Nanobody substitutions against a YCII-related domain protein

A tryptophan on a strand is the landmark of this site, which also takes in nearby helical and loop residues. The target is a YCII-related domain-containing protein from core chlorophytes, and the binder is a 124-residue nanobody. Every structure and outcome here is computed, and none has been checked by experiment.

Target: MASAAAAPPPTKYFLLEYKYVPDILEKRGPFRAAHIEGAKKQAEAGKMVLGGAFGESPEGALFVFRDTTAEEVEKFVQADPYVQNGLVPSWKIKPYAVVVGPHA

Starting nanobody: QVQLQESGGGLVQAGGSLRLSCAASEHPSSSYRLGWFRQAPGKEREFVAAIFVSSGNAYYADSVKGRFTISRDNAKRTQYLQMSSLKPEDTAVYYCAATRIYGGGRTVEGWAYWGQGTQVTVSS

Here is the predicted structure of the unmutated complex.
């Protein structure tokens, strides 16, 4: 007697947005390798779909997380050397509903 | 929409202590956070303290580290700012701030909701 296979729960996504200090390019050097390595570990674990900087200066960063919780995303923020060293004066974590694209 | 009410402000002598309270009027969803800012006369509103939700660890402005302690009573939906070793430079209106999502940081744009403020005056 086969048990009914339950539908997998919907994939949960979160956006993490950083605002950078205006002089981020001047200040990030000592921290950039560790910052990128932290993001790469999330991507290798299947937890980060995209991570990148936006704006010309750049102005900030946007990270798309999956299969995770807001609390786990906040742990990434707390551990980030950019945040620890004052390069990210503000950040936001938002639930994200994916409706189109290869991850929908 | 969450409403915030500060209390505990007043006049205190330099070197003294004061505890501020901030109560939220609604039961927030799981993403709710409180923090503190202050505004001295003629100055911009500046960050004082907040808590990382995931760890409960606090983060502070450099000017108040070691003197101020933020804490929370989740059952009462209340956040406290214990201020010690107060200086005349701490004179300001103190604002409780909140966000409905896991936002944060050290600048006003990370915070969505604000109380009316409570005056703290530190005399020499």
């Amino acid at each position: 007697m086969a048990s009914a296979a339950a539908a997998p729960p919907p994939t949960k996504y979160f956006l993490l947005e950083y605002k950078y200090v205006p002089d981020i390019l001047e200040k990030r050097g000592p921290f950039r390798a560790a910052h990128i390595e932290g993001a790469k570990k999330q991507a290798e674990a299947g937890k980060m779909v995209l991570g990148g900087a936006f704006g010309e200066s750049p102005e900030g960063a946007l990270f798309v997380f999956r299969d995770t919780t807001a609390e786990e995303v906040e742990k990434f923020v707390q551990a980030d050397p950019y945040v620890q060293n004052g390069l990210v004066p503000s950040w936001k974590i938002k639930p994200y509903a994916v409706v189109v694209g290869p991850h929908a | 929409q969450v409403q915030l009410q500060e209390s505990g402000g007043g006049l205190v002598q330099a070197g003294g202590s004061l505890r501020l309270s901030c109560a939220a009027s609604e039961h927030p969803s799981s993403s709710y956070r409180l923090g503190w800012f202050r505004q001295a006369p003629g100055k911009e509103r500046e960050f004082v303290a907040a808590i990382f939700v995931s760890s409960g660890n606090a983060y502070y402005a450099d000017s108040v580290k070691g003197r101020f302690t933020i804490s929370r009573d989740n059952a009462k939906r209340t956040q406290y700012l214990q201020m010690s070793s107060l200086k005349p430079e701490d004179t300001a209106v103190y604002y409780c701030a909140a966000t409905r999502i896991y936002g944060g940081g050290r600048t006003v744009e990370g915070w969505a909701y604000w109380g009316q403020g409570t005056q703290v005056t530190v005399s020499s």

Numbering runs sequentially along each chain, with no antibody scheme. Substitutions are always in the nanobody, and each variant is compared with the parent, meaning the best design so far. The starting nanobody has no reliably predicted binding pose.

1. Predicted binding by the V53A, Y59T, G105L variant trails that of the parent. Two CDR2 side chains shrink and a CDR3 glycine gains a hydrophobic one. Neither design settles on the target, so there are no trustworthy contacts to explain the drop.

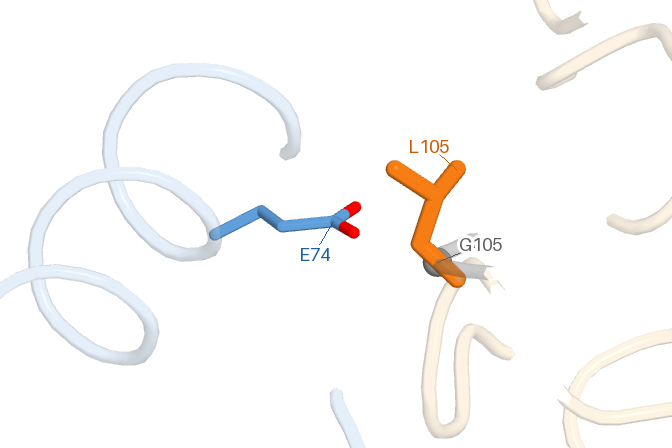
G105L with target E74, the old binder laid onto the new pose; in close-ups, old side chains are gray, new ones orange and target residues blue. Throughout, dashed lines are the polar contacts of just the one model drawn; a bond that most other predictions lack is treated as absent in the text.

2. The modelled effect of S55N, G105F and G110Y is reduced target engagement. CDR2 gains an amide, and CDR3 trades two flexible glycines for aromatic rings. The placement stays uncertain, leaving the cause open.

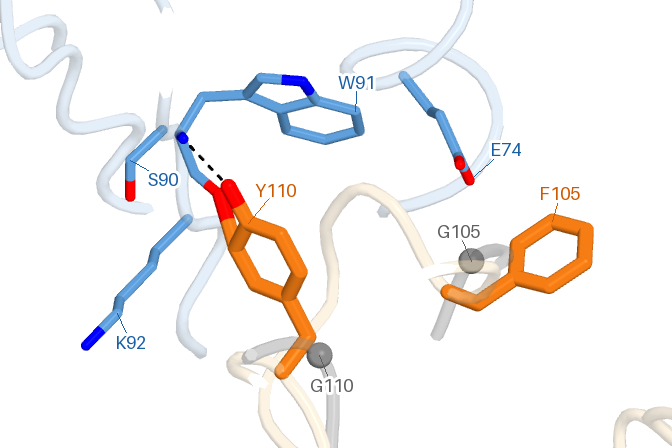
G110Y and G105F with target E74, S90, W91 and K92, the old binder laid onto the new pose.

3. Y59R with G104M classifies as affinity-reducing in the prediction. A positive charge in CDR2 and a long hydrophobic side chain in CDR3 still yield no dependable pose, and the starting sequence remains the parent.

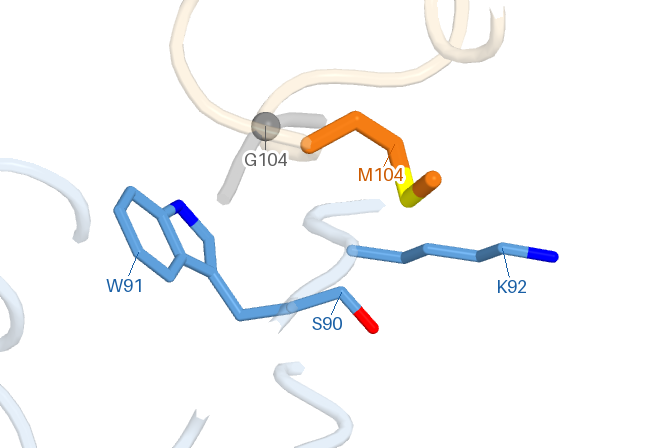
G104M with target S90, W91 and K92.

4. For the N57V, G103Q, R106T variant, the predicted strength of binding grows. A defined pose appears. In CDR3, Q103 rests against target K92 and T106 makes a backbone hydrogen bond with target P89, while V57 in CDR2 grazes target Q78 and Q84. Other CDR3 backbone bonds reach target W91 and I93, suggesting that the loop pairs with an exposed strand edge. Threonine suits such an extended backbone, but no substitution can be credited alone. All three carry forward.

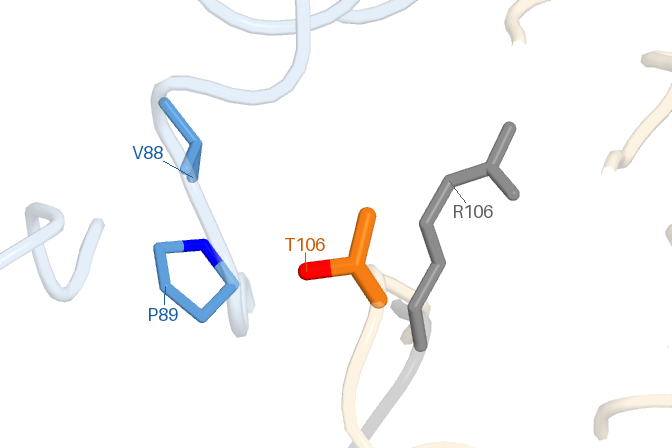
R106T with target V88 and P89.

5. Swapped into this new parent, F52Y and Y59S severely impair predicted binding. In CDR2, the parent's F52 lies against target E74, Q78 and W91, and Y59 against target Q84. The variant has no reliable pose. The added hydroxyl may fit poorly among those neighbours, or serine may be too short to replace the ring at 59.

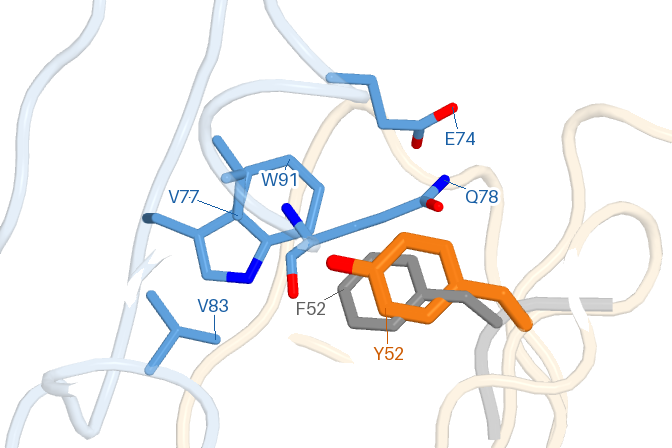
F52Y with target E74, V77, Q78, V83 and W91, the variant laid onto the parent's pose.

6. Predicted binding by the F52V, G104R variant falls far behind the parent's. Valine has much less surface than F52 to offer target W91. G104 in CDR3 bonds backbone to backbone with that same tryptophan, and arginine could crowd so close an approach. Either change might explain why the pose dissolves.

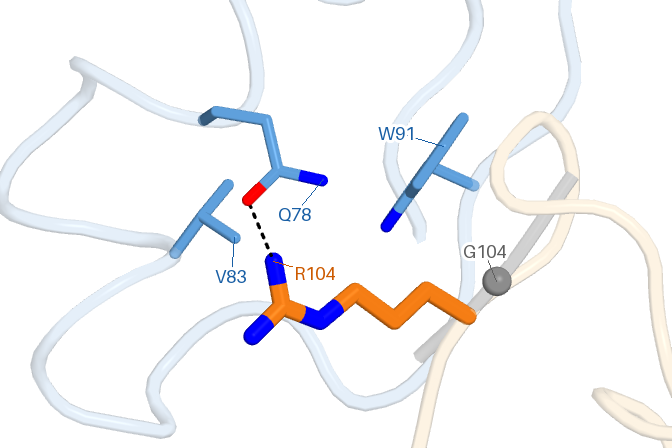
G104R with target Q78, V83 and W91.

7. The computed effect of Y102K and G105E is sharply reduced engagement. In the parent's CDR3, Y102 touches target A70 and pairs its backbone with target I93, while G105 skims target residues V88 to W91. The variant finds no convincing placement, perhaps because the loop cannot accommodate these long, charged side chains beside the strand.

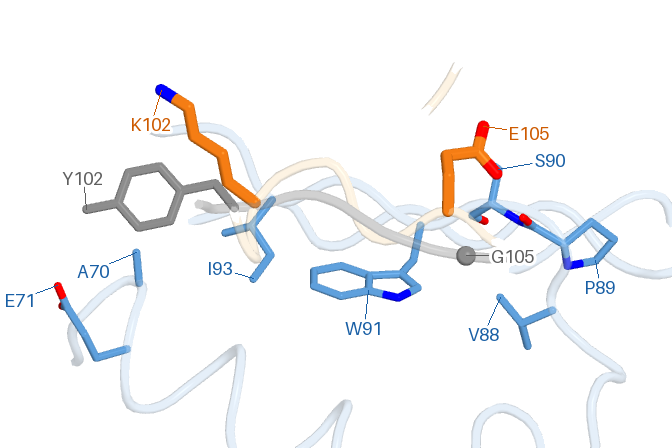
Y102K and G105E with target A70, V88, P89, S90, W91 and I93, the variant laid onto the parent's pose.

8. F52Y, Y102D and G104P together are predicted to be strongly affinity-reducing, and no credible pose survives. Proline lacks an amide hydrogen and restricts the backbone, a plausible problem where G104 pairs with target W91. Aspartate also adds negative charge near target E74, and the hydroxyl at 52 returns, so the blame cannot be assigned.

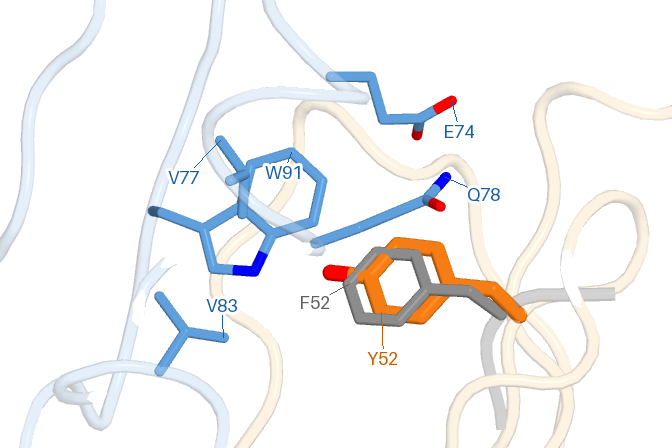
F52Y with target E74, V77, Q78, V83 and W91, the variant laid onto the parent's pose.

9. For the Y59H, Y102F, T106V variant, the expected strength of binding shrinks. Y59 had leaned on target Q84, and the backbones of Y102 and T106 had bonded to target I93 and P89. Phenylalanine and valine could in principle keep those bonds, yet the pose becomes uncertain. The contacts do not explain why such conservative changes cost it.

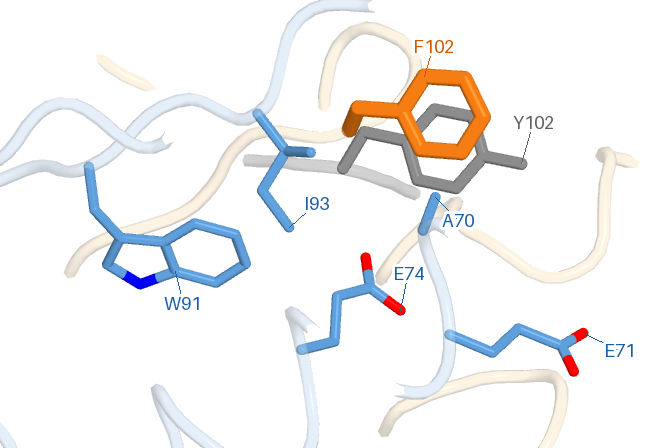
Y102F with target A70, E71, E74, W91 and I93.

10. Introduced into the parent, Y102I and E109R impair modelled binding. E109 in CDR3 forms a salt bridge with target K19, so arginine could turn attraction into repulsion. Isoleucine also removes the ring that touched target A70. With no firm pose for the variant, neither explanation can be checked.

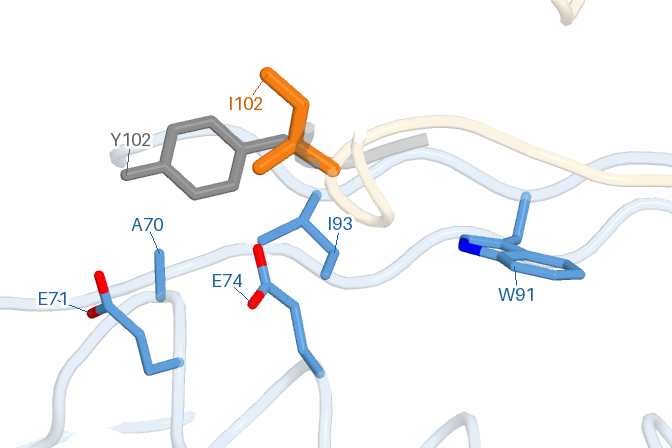
Y102I with target A70, E71, E74, W91 and I93.

11. Predicted binding by the G104R, G105E, T107Q variant trails the parent's by a wide margin. T107 in CDR3 sits against target P89 and hydrogen-bonds to its backbone, and the two glycines run alongside target W91. Three long side chains probably overload this close-fitting stretch, and the nanobody loses its defined position.

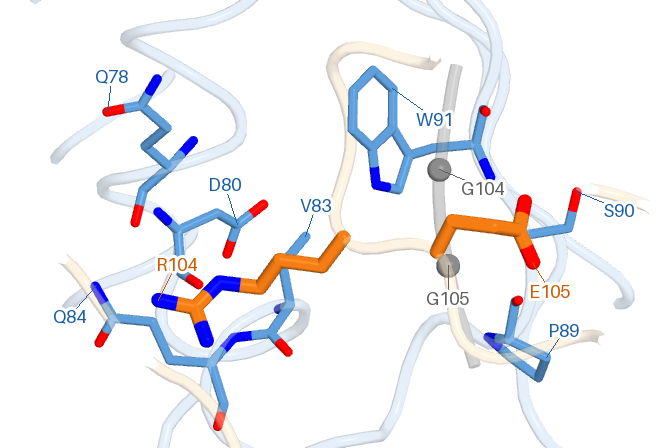
G104R and G105E with target Q78, V83, P89, S90 and W91, the variant laid onto the parent's pose.

12. The predicted effect of S55N, G105F and T107F is much weaker engagement, with no settled pose. S55 in CDR2 hydrogen-bonds to target Q78, and asparagine would change the reach of that bond. The phenylalanines add bulk beside the target's P89 loop, and one removes the threonine hydroxyl that likely helps hold it.

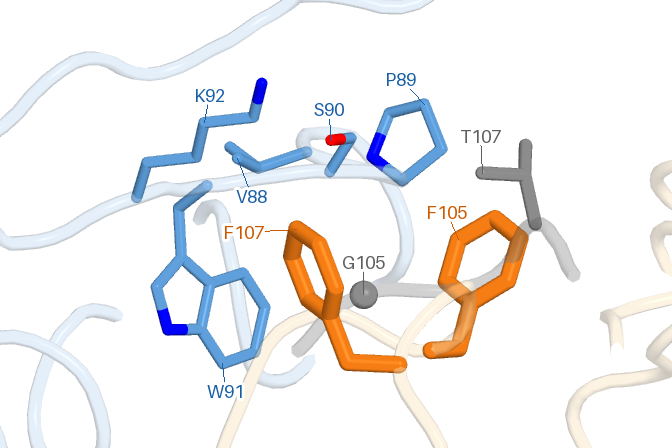
G105F and T107F with target V88, P89, S90, W91 and K92.

13. F52V, Y59F and G104R classify as strongly affinity-reducing in the model. The parent's contacts from F52 and G104 to target W91, and from Y59 to target Q84, give way to an unresolved placement. F52V and G104R already fared badly together in variant 6, so this says little about the hydroxyl of Y59.

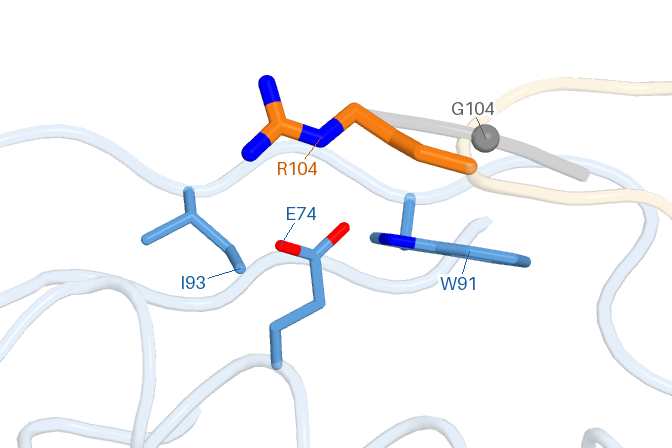
G104R with target E74, W91 and I93.

14. For the P28I, R33L, I101V variant, the predicted strength of binding grows greatly. In CDR1, R33 had a salt bridge with target E74 and contact with target W91, and L33 keeps only the latter. Position 28 has no steady contact before or after. In CDR3, I101 had none either, but V101 nestles against target E74 and hydrogen-bonds through its backbone to W91. The nanobody's Y59 now reaches W91 too, while its Y102 leaves target A70. Closer nonpolar packing around the tryptophan seems to outweigh the lost salt bridge, though the three changes cannot be separated. This becomes the parent.

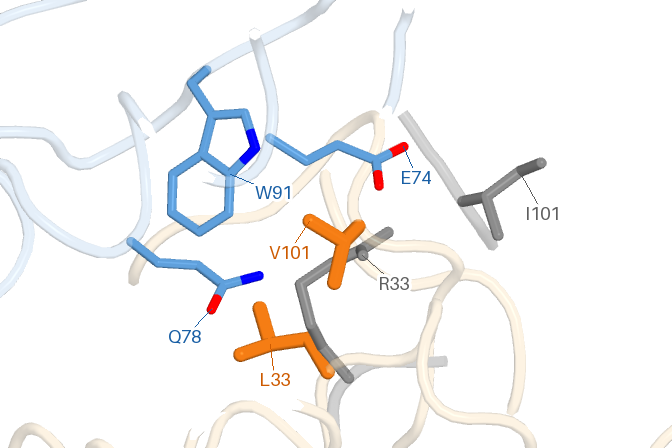
R33L and I101V with target E74, Q78 and W91.

15. Placed in that parent, F52L, S54F and Y102W badly impair predicted binding. Leucine removes the flat ring lying on target Q78 and W91, and phenylalanine cannot make the hydrogen bond from S54 in CDR2 to target Q78. Tryptophan adds bulk where position 102 pairs with target I93. Any of these could account for the loss of a clear pose.

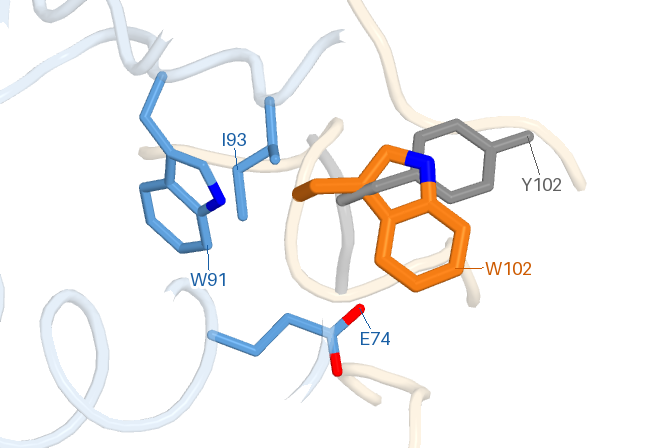
Y102W with target E74, W91 and I93, the variant laid onto the parent's pose.

16. Predicted binding by the A58T, Y102S variant surpasses that of the parent. S102 keeps the backbone bond to target I93, so the ring, which had already left target A70, appears dispensable. T58 in CDR2 brushes target Q84, whereas alanine had no lasting contact. These small differences do not show which substitution helps, and both carry forward.

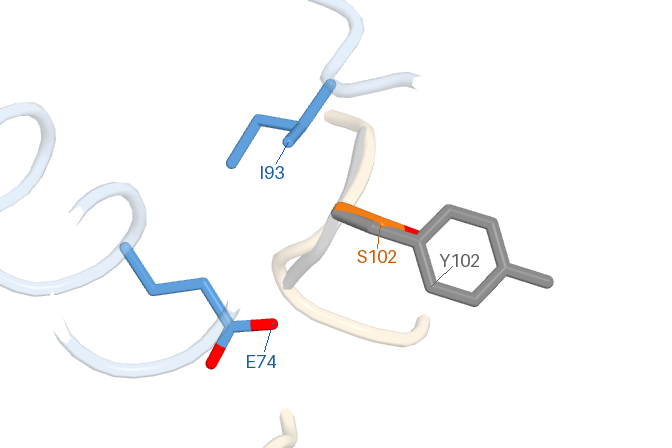
Y102S with target E74 and I93.

17. The computed effect of Q103V, T107M and E109A is a steep fall in engagement, leaving no reliable pose. In this parent E109 only grazes target S90, so the other two are likelier causes. Valine may be too short to cover target K92 as Q103 does, and methionine lacks the hydroxyl with which T107 probably grips the backbone of target P89.

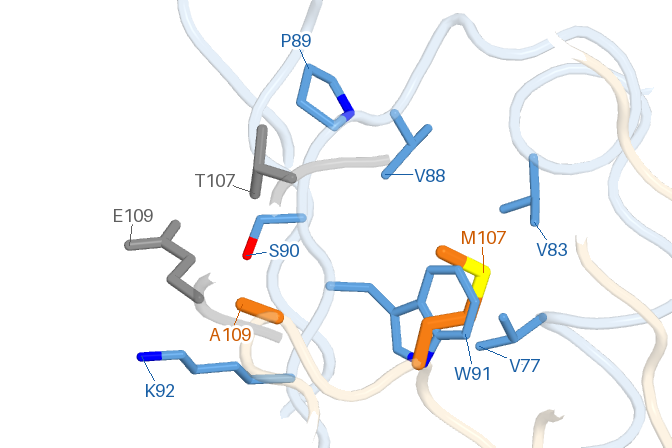
T107M and E109A with target V88, P89, S90, W91 and K92, the variant laid onto the parent's pose.

18. S54N, V57H and T58Q are predicted to be affinity-reducing. The pose holds, so the changes in CDR2 can be read directly. The hydrogen bond from S54 to target Q78 fades to a glancing contact with N54. V57 sat against target Q84, but H57 only brushes Q78 and Q84, while Q58 stays as marginal as T58. The target's helical face seems to suit the shorter side chains.

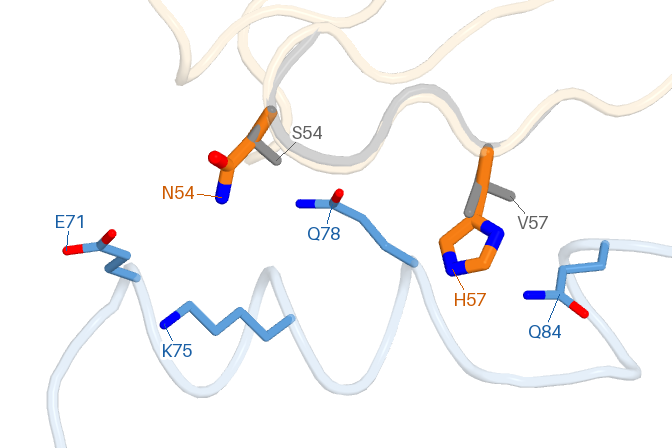
V57H and S54N with target E71, K75, Q78 and Q84.

19. For the F52K, V57I variant, the expected strength of binding shrinks drastically and the pose is no longer dependable. F52 lies among target Q78, V83 and W91, a largely nonpolar spot where lysine's charge is probably costly. Isoleucine only slightly enlarges the side chain against target Q84, making it the less likely cause, though neither is tested alone.

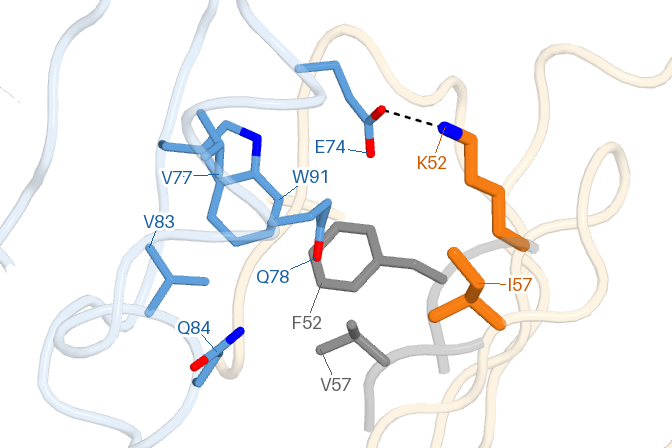
F52K and V57I with target E74, V77, Q78, V83, Q84 and W91.

The best design overall is variant 16, carrying P28I, R33L, N57V, A58T, I101V, Y102S, G103Q and R106T. It is predicted to bind far better than the start, with a confidently modelled interface.

Final nanobody: QVQLQESGGGLVQAGGSLRLSCAASEHISSSYLLGWFRQAPGKEREFVAAIFVSSGVTYYADSVKGRFTISRDNAKRTQYLQMSSLKPEDTAVYYCAATRVSQGGTTVEGWAYWGQGTQVTVSS

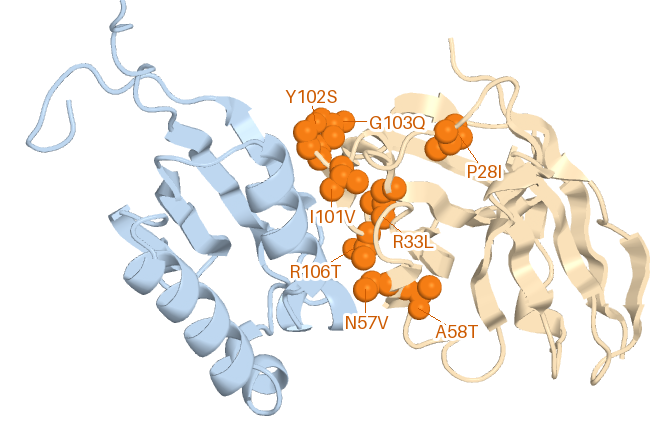
The final complex, with the target pale blue, the binder pale orange and side chains that differ from the start as orange spheres.

The predictions favor a binder that surrounds target W91 with nonpolar and aromatic side chains: leucine at 33, phenylalanine at 52 and tyrosine at 59, with valine at 101 alongside against target E74. They also favor a CDR3 whose backbone runs along the target, pairing S102 with I93, G104 with W91, and T106 and T107 with P89. That stretch does best with glycine at 104 and 105, serine at 102, threonine at 106 and 107, and glutamine at 103 lying on target K92. In CDR2, the preference is for serines at 54 and 55 to hydrogen-bond with target Q78, and a compact valine at 57 against target Q84.

The predictions disfavor replacing F52, putting bulk or charge on the glycines at 104 and 105, and lengthening the side chains at 54, 55 and 107. A salt bridge to target E74 appears unnecessary. Since every variant combines substitutions, these preferences are inferences from groups of changes.